# Nanobody substitutions against a DinB-like domain-containing protein

The target was a DinB-like domain-containing protein: MTDTAPRTPADAVTAMVDHVLTLAATWPNWDGKLAHVDDRVYTPHKAIRRVADHLIDHLAELEARLAGEEPRPDHWHASTVTTEADLAPFTPQDFDEARSRLTRLARIWANRLDALSDDQLDDSPGEGWSFRELAHHLEGSTYYADAVGDLS

The starting nanobody, numbered sequentially like the target, was: QVQLVESGGGVVQPGRSLRLSCAASGSTSGIILMGWYRQAPGKQRELVASIIVSKGTTNYADSVKGRFTISRDNSKNTMYLQMNSLKPEDTAVYYCYALAVDTDPGGRPRESDYWGQGTQVTVSS

Folding the sequences together gives this model.
Amino acid sequence: MTDTAPRTPADAVTAMVDHVLTLAATWPNWDGKLAHVDDRVYTPHKAIRRVADHLIDHLAELEARLAGEEPRPDHWHASTVTTEADLAPFTPQDFDEARSRLTRLARIWANRLDALSDDQLDDSPGEGWSFRELAHHLEGSTYYADAVGDLS
Amino acid sequence: QVQLVESGGGVVQPGRSLRLSCAASGSTSGIILMGWYRQAPGKQRELVASIIVSKGTTNYADSVKGRFTISRDNSKNTMYLQMNSLKPEDTAVYYCYALAVDTDPGGRPRESDYWGQGTQVTVSS
């Protein structure tokens, strides 16, 4: 189901990161209370890590396919559970680092997606997602930030 | 599986102290965080204090900073909450909490949270 306004794939990824960073700007106020959503635990650090993991791992998938190589299977199992690092306080320095990293990843994604024709975006690999579908999957990464929410 | 048993609650006058204990048993090696929550009648459960197991890093609610101290004895798998300068506002049921990460029988990582049954703390004149 499409949203209320059509977005290019690049705009979808950019909008996701903008939403995440809007919420994350409030996370230096985090008091340490764990967010419980859908049988999972989330924290500011975990949310940033999960968003970044999606951007990084799917970028590796995209680059392998564009190079004519078979993408390696993902190993998301360990990524889904909370680590002790995820439990640390979220400082203004942590936000500054998250903003820098996610902004640069979003730009890489946007540049790659904008360089593809509609035929390339919609080319199906058979057992996976087209690049257009992958961009919409990445848009769903707002879920991790929404689990933590606005802490202003 | 982890079991948490609280003790040390009771009725005390304002200004006095209490020490809560939480003994963890069972499969405790996967615990990465322990903490204390409290719930007063008609209110939501709120974080009081937590401790990250490996580093000993502590966190406190603003309402208890300077009055309460969380600590943990790794050799006994026991967490403590020393509550000094108690106020009527501290009246609540206090719950022990643990977050654990382990591996299910299929070899996949999983996380679980565990709660004690609670111990009543009443501060009244």
């Amino acid at each position: 189901m499409t949203d209320t306004a059509p977005r290019t794939p690049a705009d979808a990824v950019t909008a996701m990161v903008d939403h995440v960073l809007t919420l994350a700007a409030t996370w230096p106020n985090w008091d340490g209370k764990l967010a419980h959503v859908d049988d999972r635990v989330y924290t500011p650090h975990k949310a940033i890590r999960r968003v970044a993991d999606h951007l990084i791992d799917h970028l590796a998938e995209l680059e392998a396919r564009l190079a004519g190589e078979e993408p390696r299977p993902d190993h998301w199992h360990a990524s889904t559970v909370t680590t002790e690092a995820d439990l640390a306080p979220f400082t203004p320095q942590d936000f500054d680092e998250a903003r820098s990293r996610l902004t640069r990843l979003a730009r890489i994604w946007a540049n790659r997606l904008d360089a593809l024709s509609d035929d390339q975006l919609d080319d199906s690999p058979g057992e996976g997602w087209s690049f257009r579908e992958l961009a919409h999957h990445l848009e769903g990464s707002t879920y991790y930030a929404d689990a933590v929410g606005d802490l202003s | 599986q982890v079991q948490l048993v609280e003790s040390g609650g009771g009725v005390v006058q304002p200004g006095r102290s209490l020490r809560l204990s939480c003994a963890a048993s069972g499969s405790t090696s996967g615990i990465i965080l322990m903490g204390w929550y409290r719930q007063a009648p008609g209110k939501q459960r709120e974080l009081v204090a937590s401790i990250i197991v490996s580093k000993g890093t502590t966190n406190y609610a603003d309402s208890v900073k300077g009055r309460f101290t969380i600590s943990r004895d790794n050799s006994k798998n026991t967490m403590y909450l020393q509550m000094n300068s108690l106020k009527p506002e501290d009246t609540a049921v206090y719950y022990c909490y643990a977050l654990a990460v382990d591996t299910d029988p299929g070899g996949r990582p999983r996380e679980s949270d565990y709660w004690g049954q609670g111990t009543q703390v009443t501060v009244s004149s």

Every structure and binding outcome described here was predicted by computation rather than measured.

## R108T

We began in the nanobody's CDR3, where R108 rested against target H77. With threonine there, predicted affinity held level. T108 found no steady partner, and binder V101 left target V81, so both contacts seemed dispensable. We kept the starting sequence as the working design.

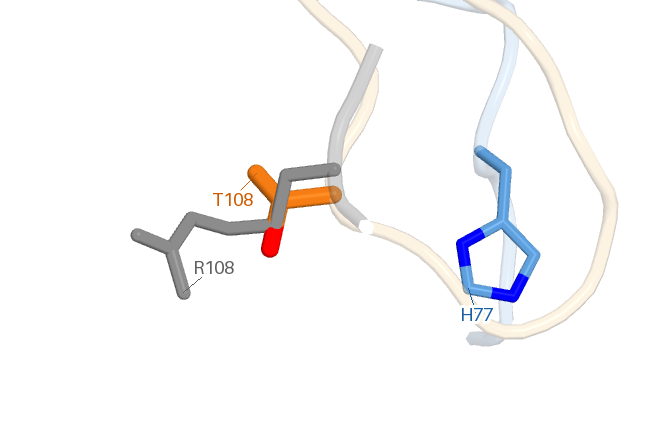
R108T beside target H77, with the old side chain gray, the new one orange and target residues blue. The close-ups each come from a single predicted structure, whose polar contacts are dashed; a bond that most other predictions lack is treated as absent in the text.

## I32V, S54Q and Y97F

In CDR1, I32 lay against target T82, E84 and L87; in CDR2, S54 hydrogen-bonded to E84; and in CDR3, Y97 touched L34. Predicted affinity fell sharply, and the candidate was dropped. Of those partners, V32 reached only L87, while Q54 and F97 retained theirs. Shortening residue 32 may have loosened the fit, though no substitution was tested separately.

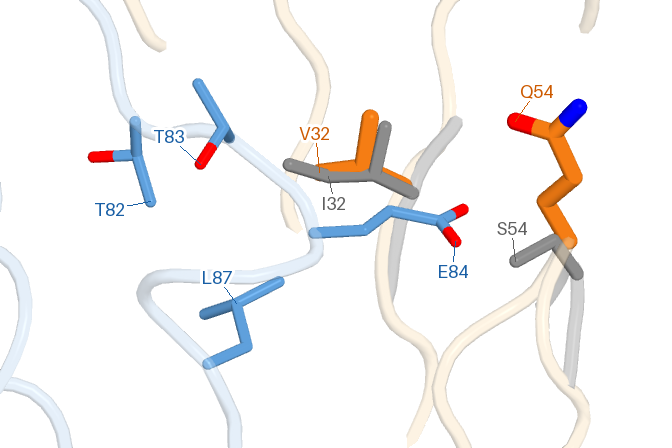
I32V and S54Q near target T82, T83, E84 and L87.

## D113Q

CDR3 residue D113 formed a hydrogen bond with H36 on a target strand. Glutamine was predicted to improve binding, and this became the working design. Q113 kept that bond, added one to the backbone of target D39 and packed against V41. Binder Y37 also engaged target H36, although some contacts elsewhere lapsed. A longer, neutral side chain probably suited a spot near both a valine and an aspartate.

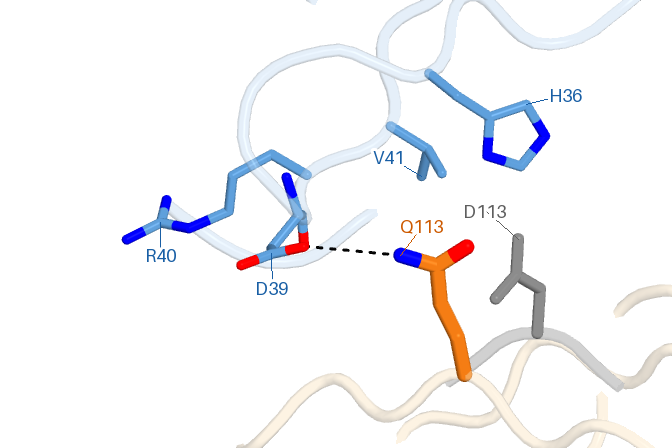
D113Q among target H36, D39, R40 and V41.

## Q113I

The next candidate replaced that glutamine, with its bonds to target H36 and D39, by isoleucine. Predicted affinity barely moved, so Q113 stayed. I113 lay against target H36 and V41 without hydrogen bonding. This suggested that the earlier gain owed more to covering V41 or shedding negative charge than to particular bonds.

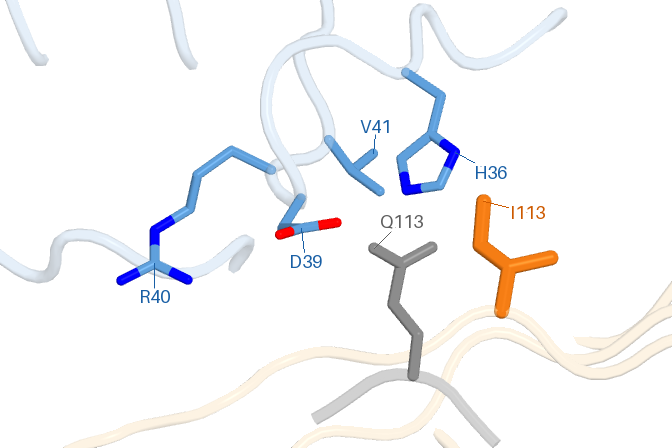
Q113I with target H36, D39, R40 and V41.

## N59Y, P109E and E111Q

N59 in CDR2 bonded to the backbone of target D31 and touched G32. In CDR3, P109 met target A78 and V81, while E111 formed a salt bridge with K46 and hydrogen bonds with T82. The combination was predicted to impair binding severely and was discarded. Y59 leaned on target D31 and G32, E109 only grazed the surface, and Q111 held T82 but lost the salt bridge. That lost charge pairing was one plausible cause.

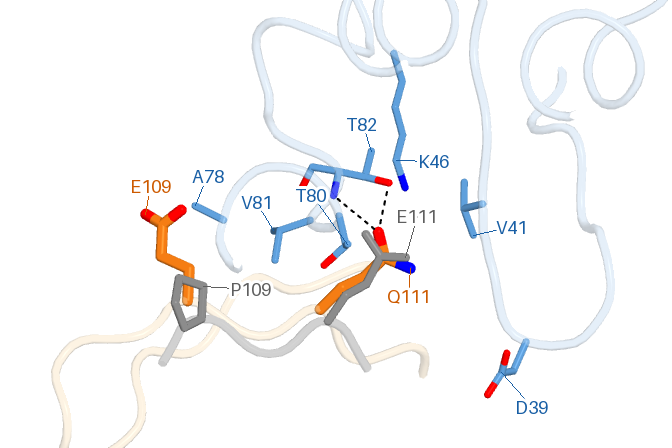
E111Q and P109E near target V41, K46, A78, V81 and T82.

## I32T, L33I and L99A

Binder I32 contacted target T82 and L87, its neighbor L33 contacted L34 and L87, and L99 in CDR3 contacted V41 and T82. Predicted affinity fell steeply, and we kept none of these substitutions. No reliable bound arrangement emerged. Shrinking or reshaping three hydrophobic side chains together may have removed too much packing.

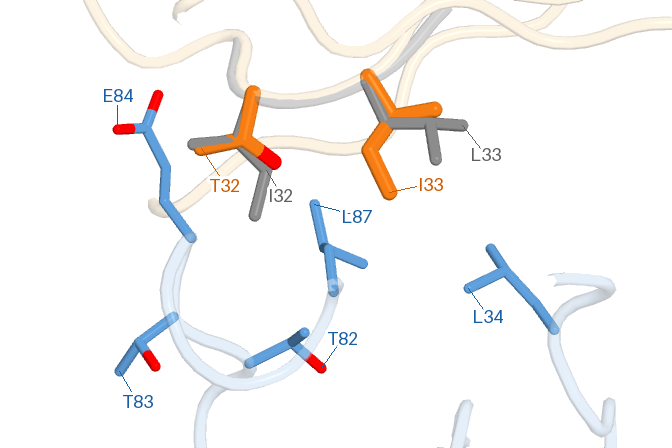
I32T and L33I, overlaid on the working design's pose, near target L34, T82, E84 and L87.

## R110Q

R110 in CDR3 only brushed target V81. Glutamine left predicted affinity essentially unchanged and was not adopted. It was equally peripheral, which probably explained why the charge mattered little.

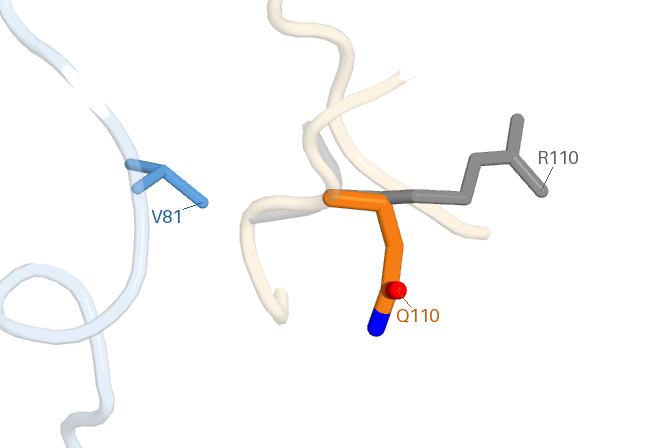
R110Q beside target V81.

## I32S, I52L and S54Q

Binder I32 and CDR2 residue I52 both packed against target L87, with I32 also on T82 and S54 bonded to E84. This candidate was predicted to diminish binding greatly and was set aside. L52 still met target L87, but S32 scarcely reached it, and Q54 touched E84 without bonding. Lost hydrophobic cover at position 32 was a likely contributor, although S54Q had now appeared in two large declines as well.

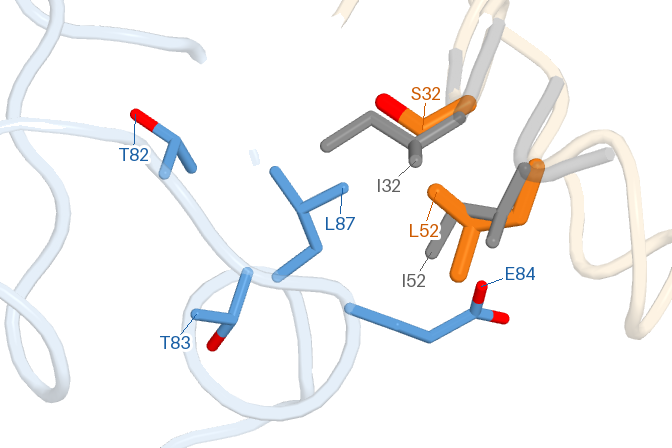
I32S and I52L near target T82, T83, E84 and L87.

## L99F

Binder L99 sat against target V41 and T82. With phenylalanine, predicted affinity fell, so leucine remained. The ring added target L34, but binder L33 lost that same partner, and binder Y37 lost H36. The extra bulk apparently displaced useful neighboring contacts.

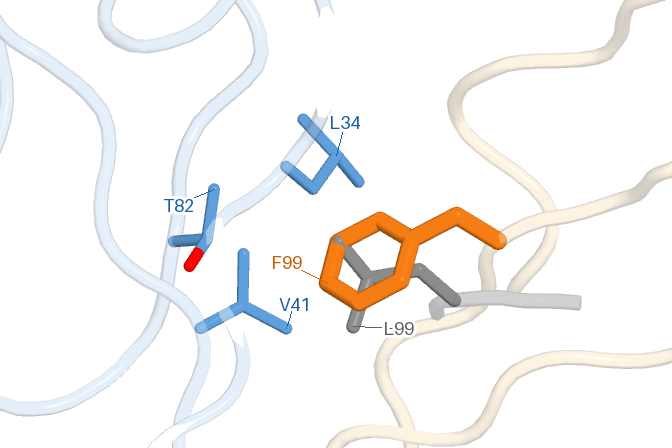
L99F among target L34, V41 and T82.

## I32L

This candidate changed only binder I32, which touched target T82 and L87. Predicted affinity rose, and leucine entered the working design. L32 packed against target T82 and T83, trading the helix contact for more of the loop. Since the two residues are isomers, shape was the likely reason: leucine branches farther from the backbone.

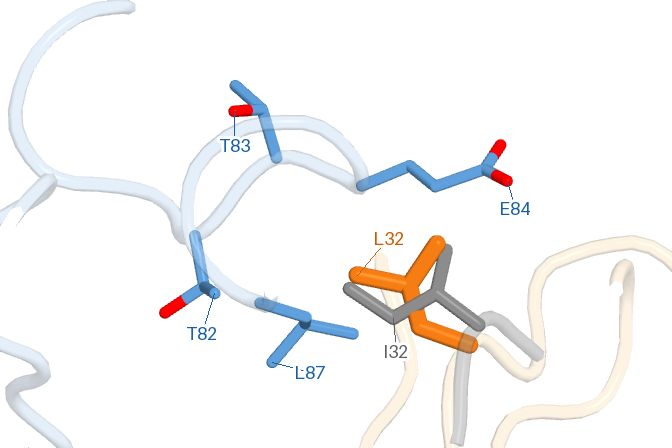
I32L beside target T82, T83, E84 and L87.

## L33R, N59L and L99F

Binder L33 lay on target L34 and L87, N59 on D31 and G32, and L99 on V41 and T82. Together the substitutions were predicted to impair binding heavily, and none was retained. R33 bonded to the backbone of target G32, L59 shifted to P89, and F99 spread onto L34 and L87. Binder Y37 again lost target H36. L99F had already lowered predicted affinity alone, and placing a charge between leucines may have added to the cost.

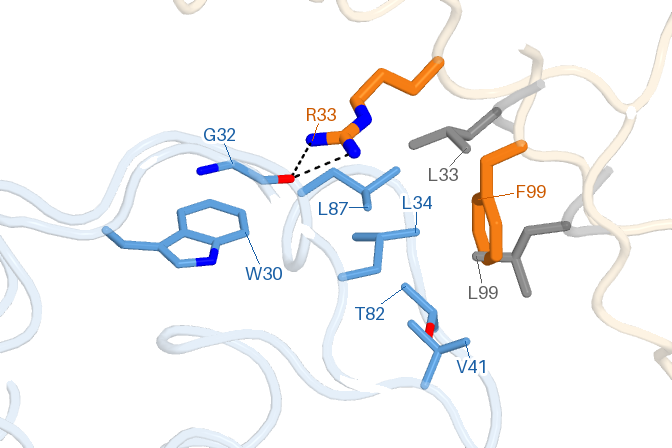
L99F and L33R near target G32, L34, V41, T82 and L87.

## L32H

Binder L32, resting on target T82 and T83, was changed to histidine. Predicted affinity fell a long way, and we stayed with leucine. H32 touched only target E84. The polar ring seemed a poor replacement for hydrophobic packing on the two threonines.

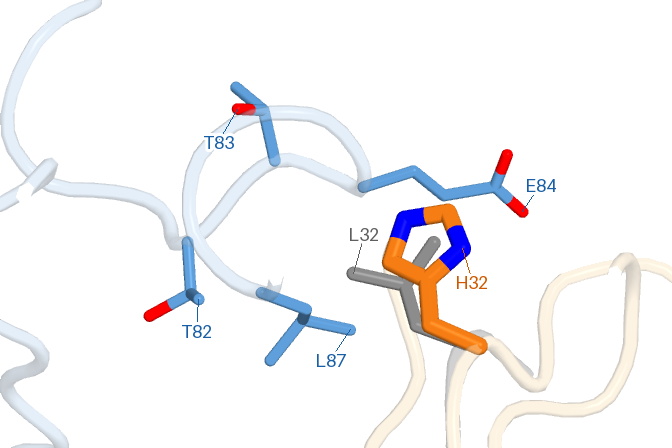
L32H with target T82, T83, E84 and L87.

## L32F, N59V and S112G

Here L32 covered target T82 and T83, N59 met D31 and G32, and CDR3 residue S112 had no consistent partner. The trio was predicted to boost binding and became the working design. F32 spanned target T82, T83, E84 and L87, V59 packed on G32 and K33, and G112 remained free. Binder Q113 lost its bond to target H36. A nonpolar ring bridging loop and helix was an attractive explanation, but the credit could not be divided.

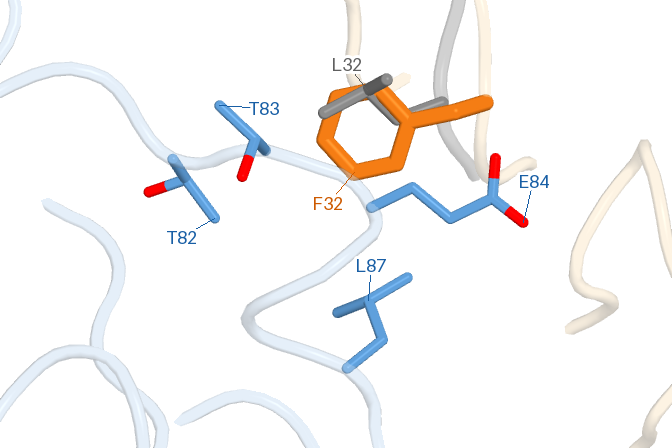
L32F against target T82, T83, E84 and L87.

## F32Y, L99V and E111G

Binder F32 covered the target's loop and helix, L99 touched V41, and E111 held K46, V81 and T82. Predicted affinity fell drastically, and the working design stood. The candidate could not be placed on the target with confidence. Removing the glutamate's salt bridge and side-chain hydrogen bonding may have contributed, as may the added hydroxyl or shorter valine.

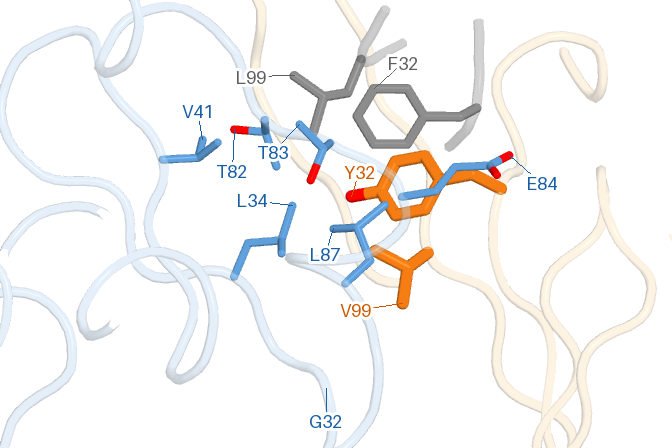
F32Y and L99V near target L34, V41, T82, T83, E84 and L87.

## F32M, Y97R and V101Y

Alongside F32 on target T82, T83, E84 and L87, binder Y97 touched L34 and H36, and V101 in CDR3 touched V81 and T83. These substitutions were predicted to diminish binding sharply and were abandoned. The bound geometry was uncertain, so contacts offered no explanation.

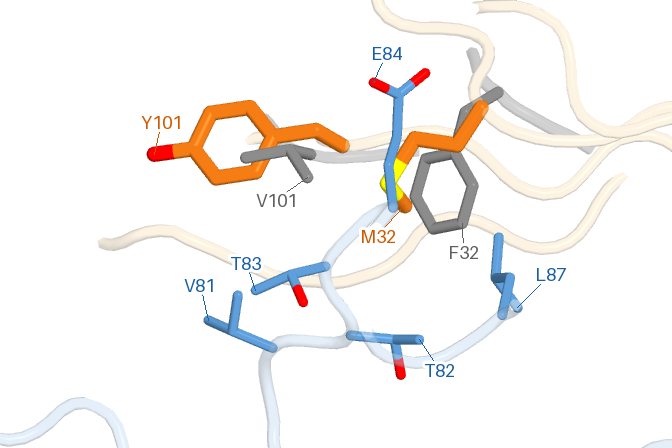
F32M and V101Y near target V81, T82, T83, E84 and L87.

## R110S

Binder R110, still at the edge of target V81, was replaced by serine. Predicted affinity stayed about the same, and arginine was kept. Serine also just skimmed that valine, again suggesting a tolerant position.

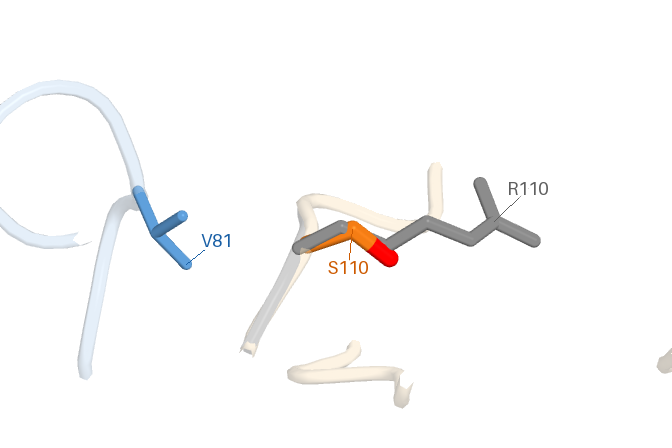
R110S next to target V81.

## S54V

Binder S54 hydrogen-bonded to target E84. Valine was predicted to make little difference to binding and was not carried forward. V54 made no lasting contact, so the bond appeared expendable, and its loss alone was unlikely to explain the declines involving S54Q.

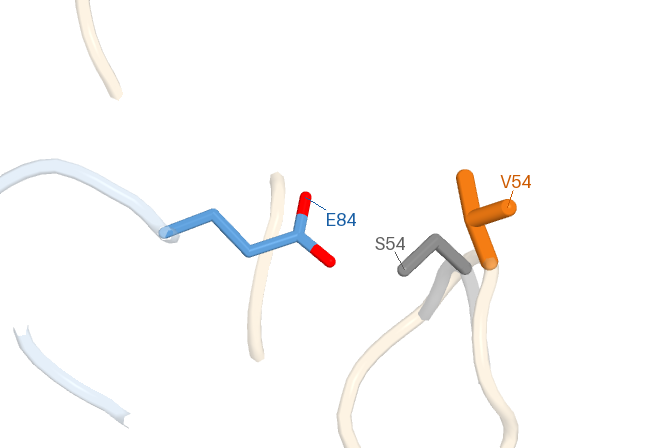
S54V beside target E84.

## What the predictions favored

The best design carried I32F, N59V, S112G and D113Q, with a confidently modelled interface and predicted affinity far above the start: QVQLVESGGGVVQPGRSLRLSCAASGSTSGIFLMGWYRQAPGKQRELVASIIVSKGTTVYADSVKGRFTISRDNSKNTMYLQMNSLKPEDTAVYYCYALAVDTDPGGRPREGQYWGQGTQVTVSS

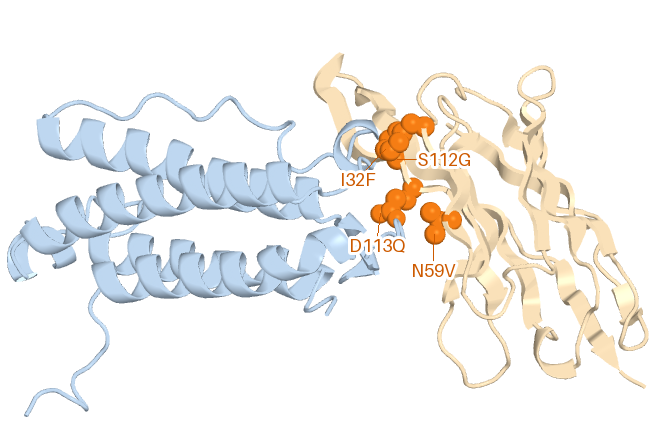
The final complex, with the target pale blue, the binder pale orange and side chains that differ from the start as orange spheres.

The predictions favored hydrophobic coverage of target T82, T83 and the adjoining helix. At binder position 32, leucine outperformed isoleucine, and phenylalanine did better still in the company of other substitutions. Near target V41, they favored an uncharged residue at binder position 113, either glutamine or isoleucine, and leucine at 99.

Every improved design also kept binder E111 paired with target K46 and T82, L33 and I52 on target L87, and Y97 on target L34. These positions changed only in combinations, so their individual importance remained an inference. Binder positions 54, 108 and 110 tolerated the single substitutions tried.

The clearest things to avoid were histidine at binder position 32 and phenylalanine at 99. With less certainty, the predictions also argued against shrinking the hydrophobic side chains or removing the charge at 111.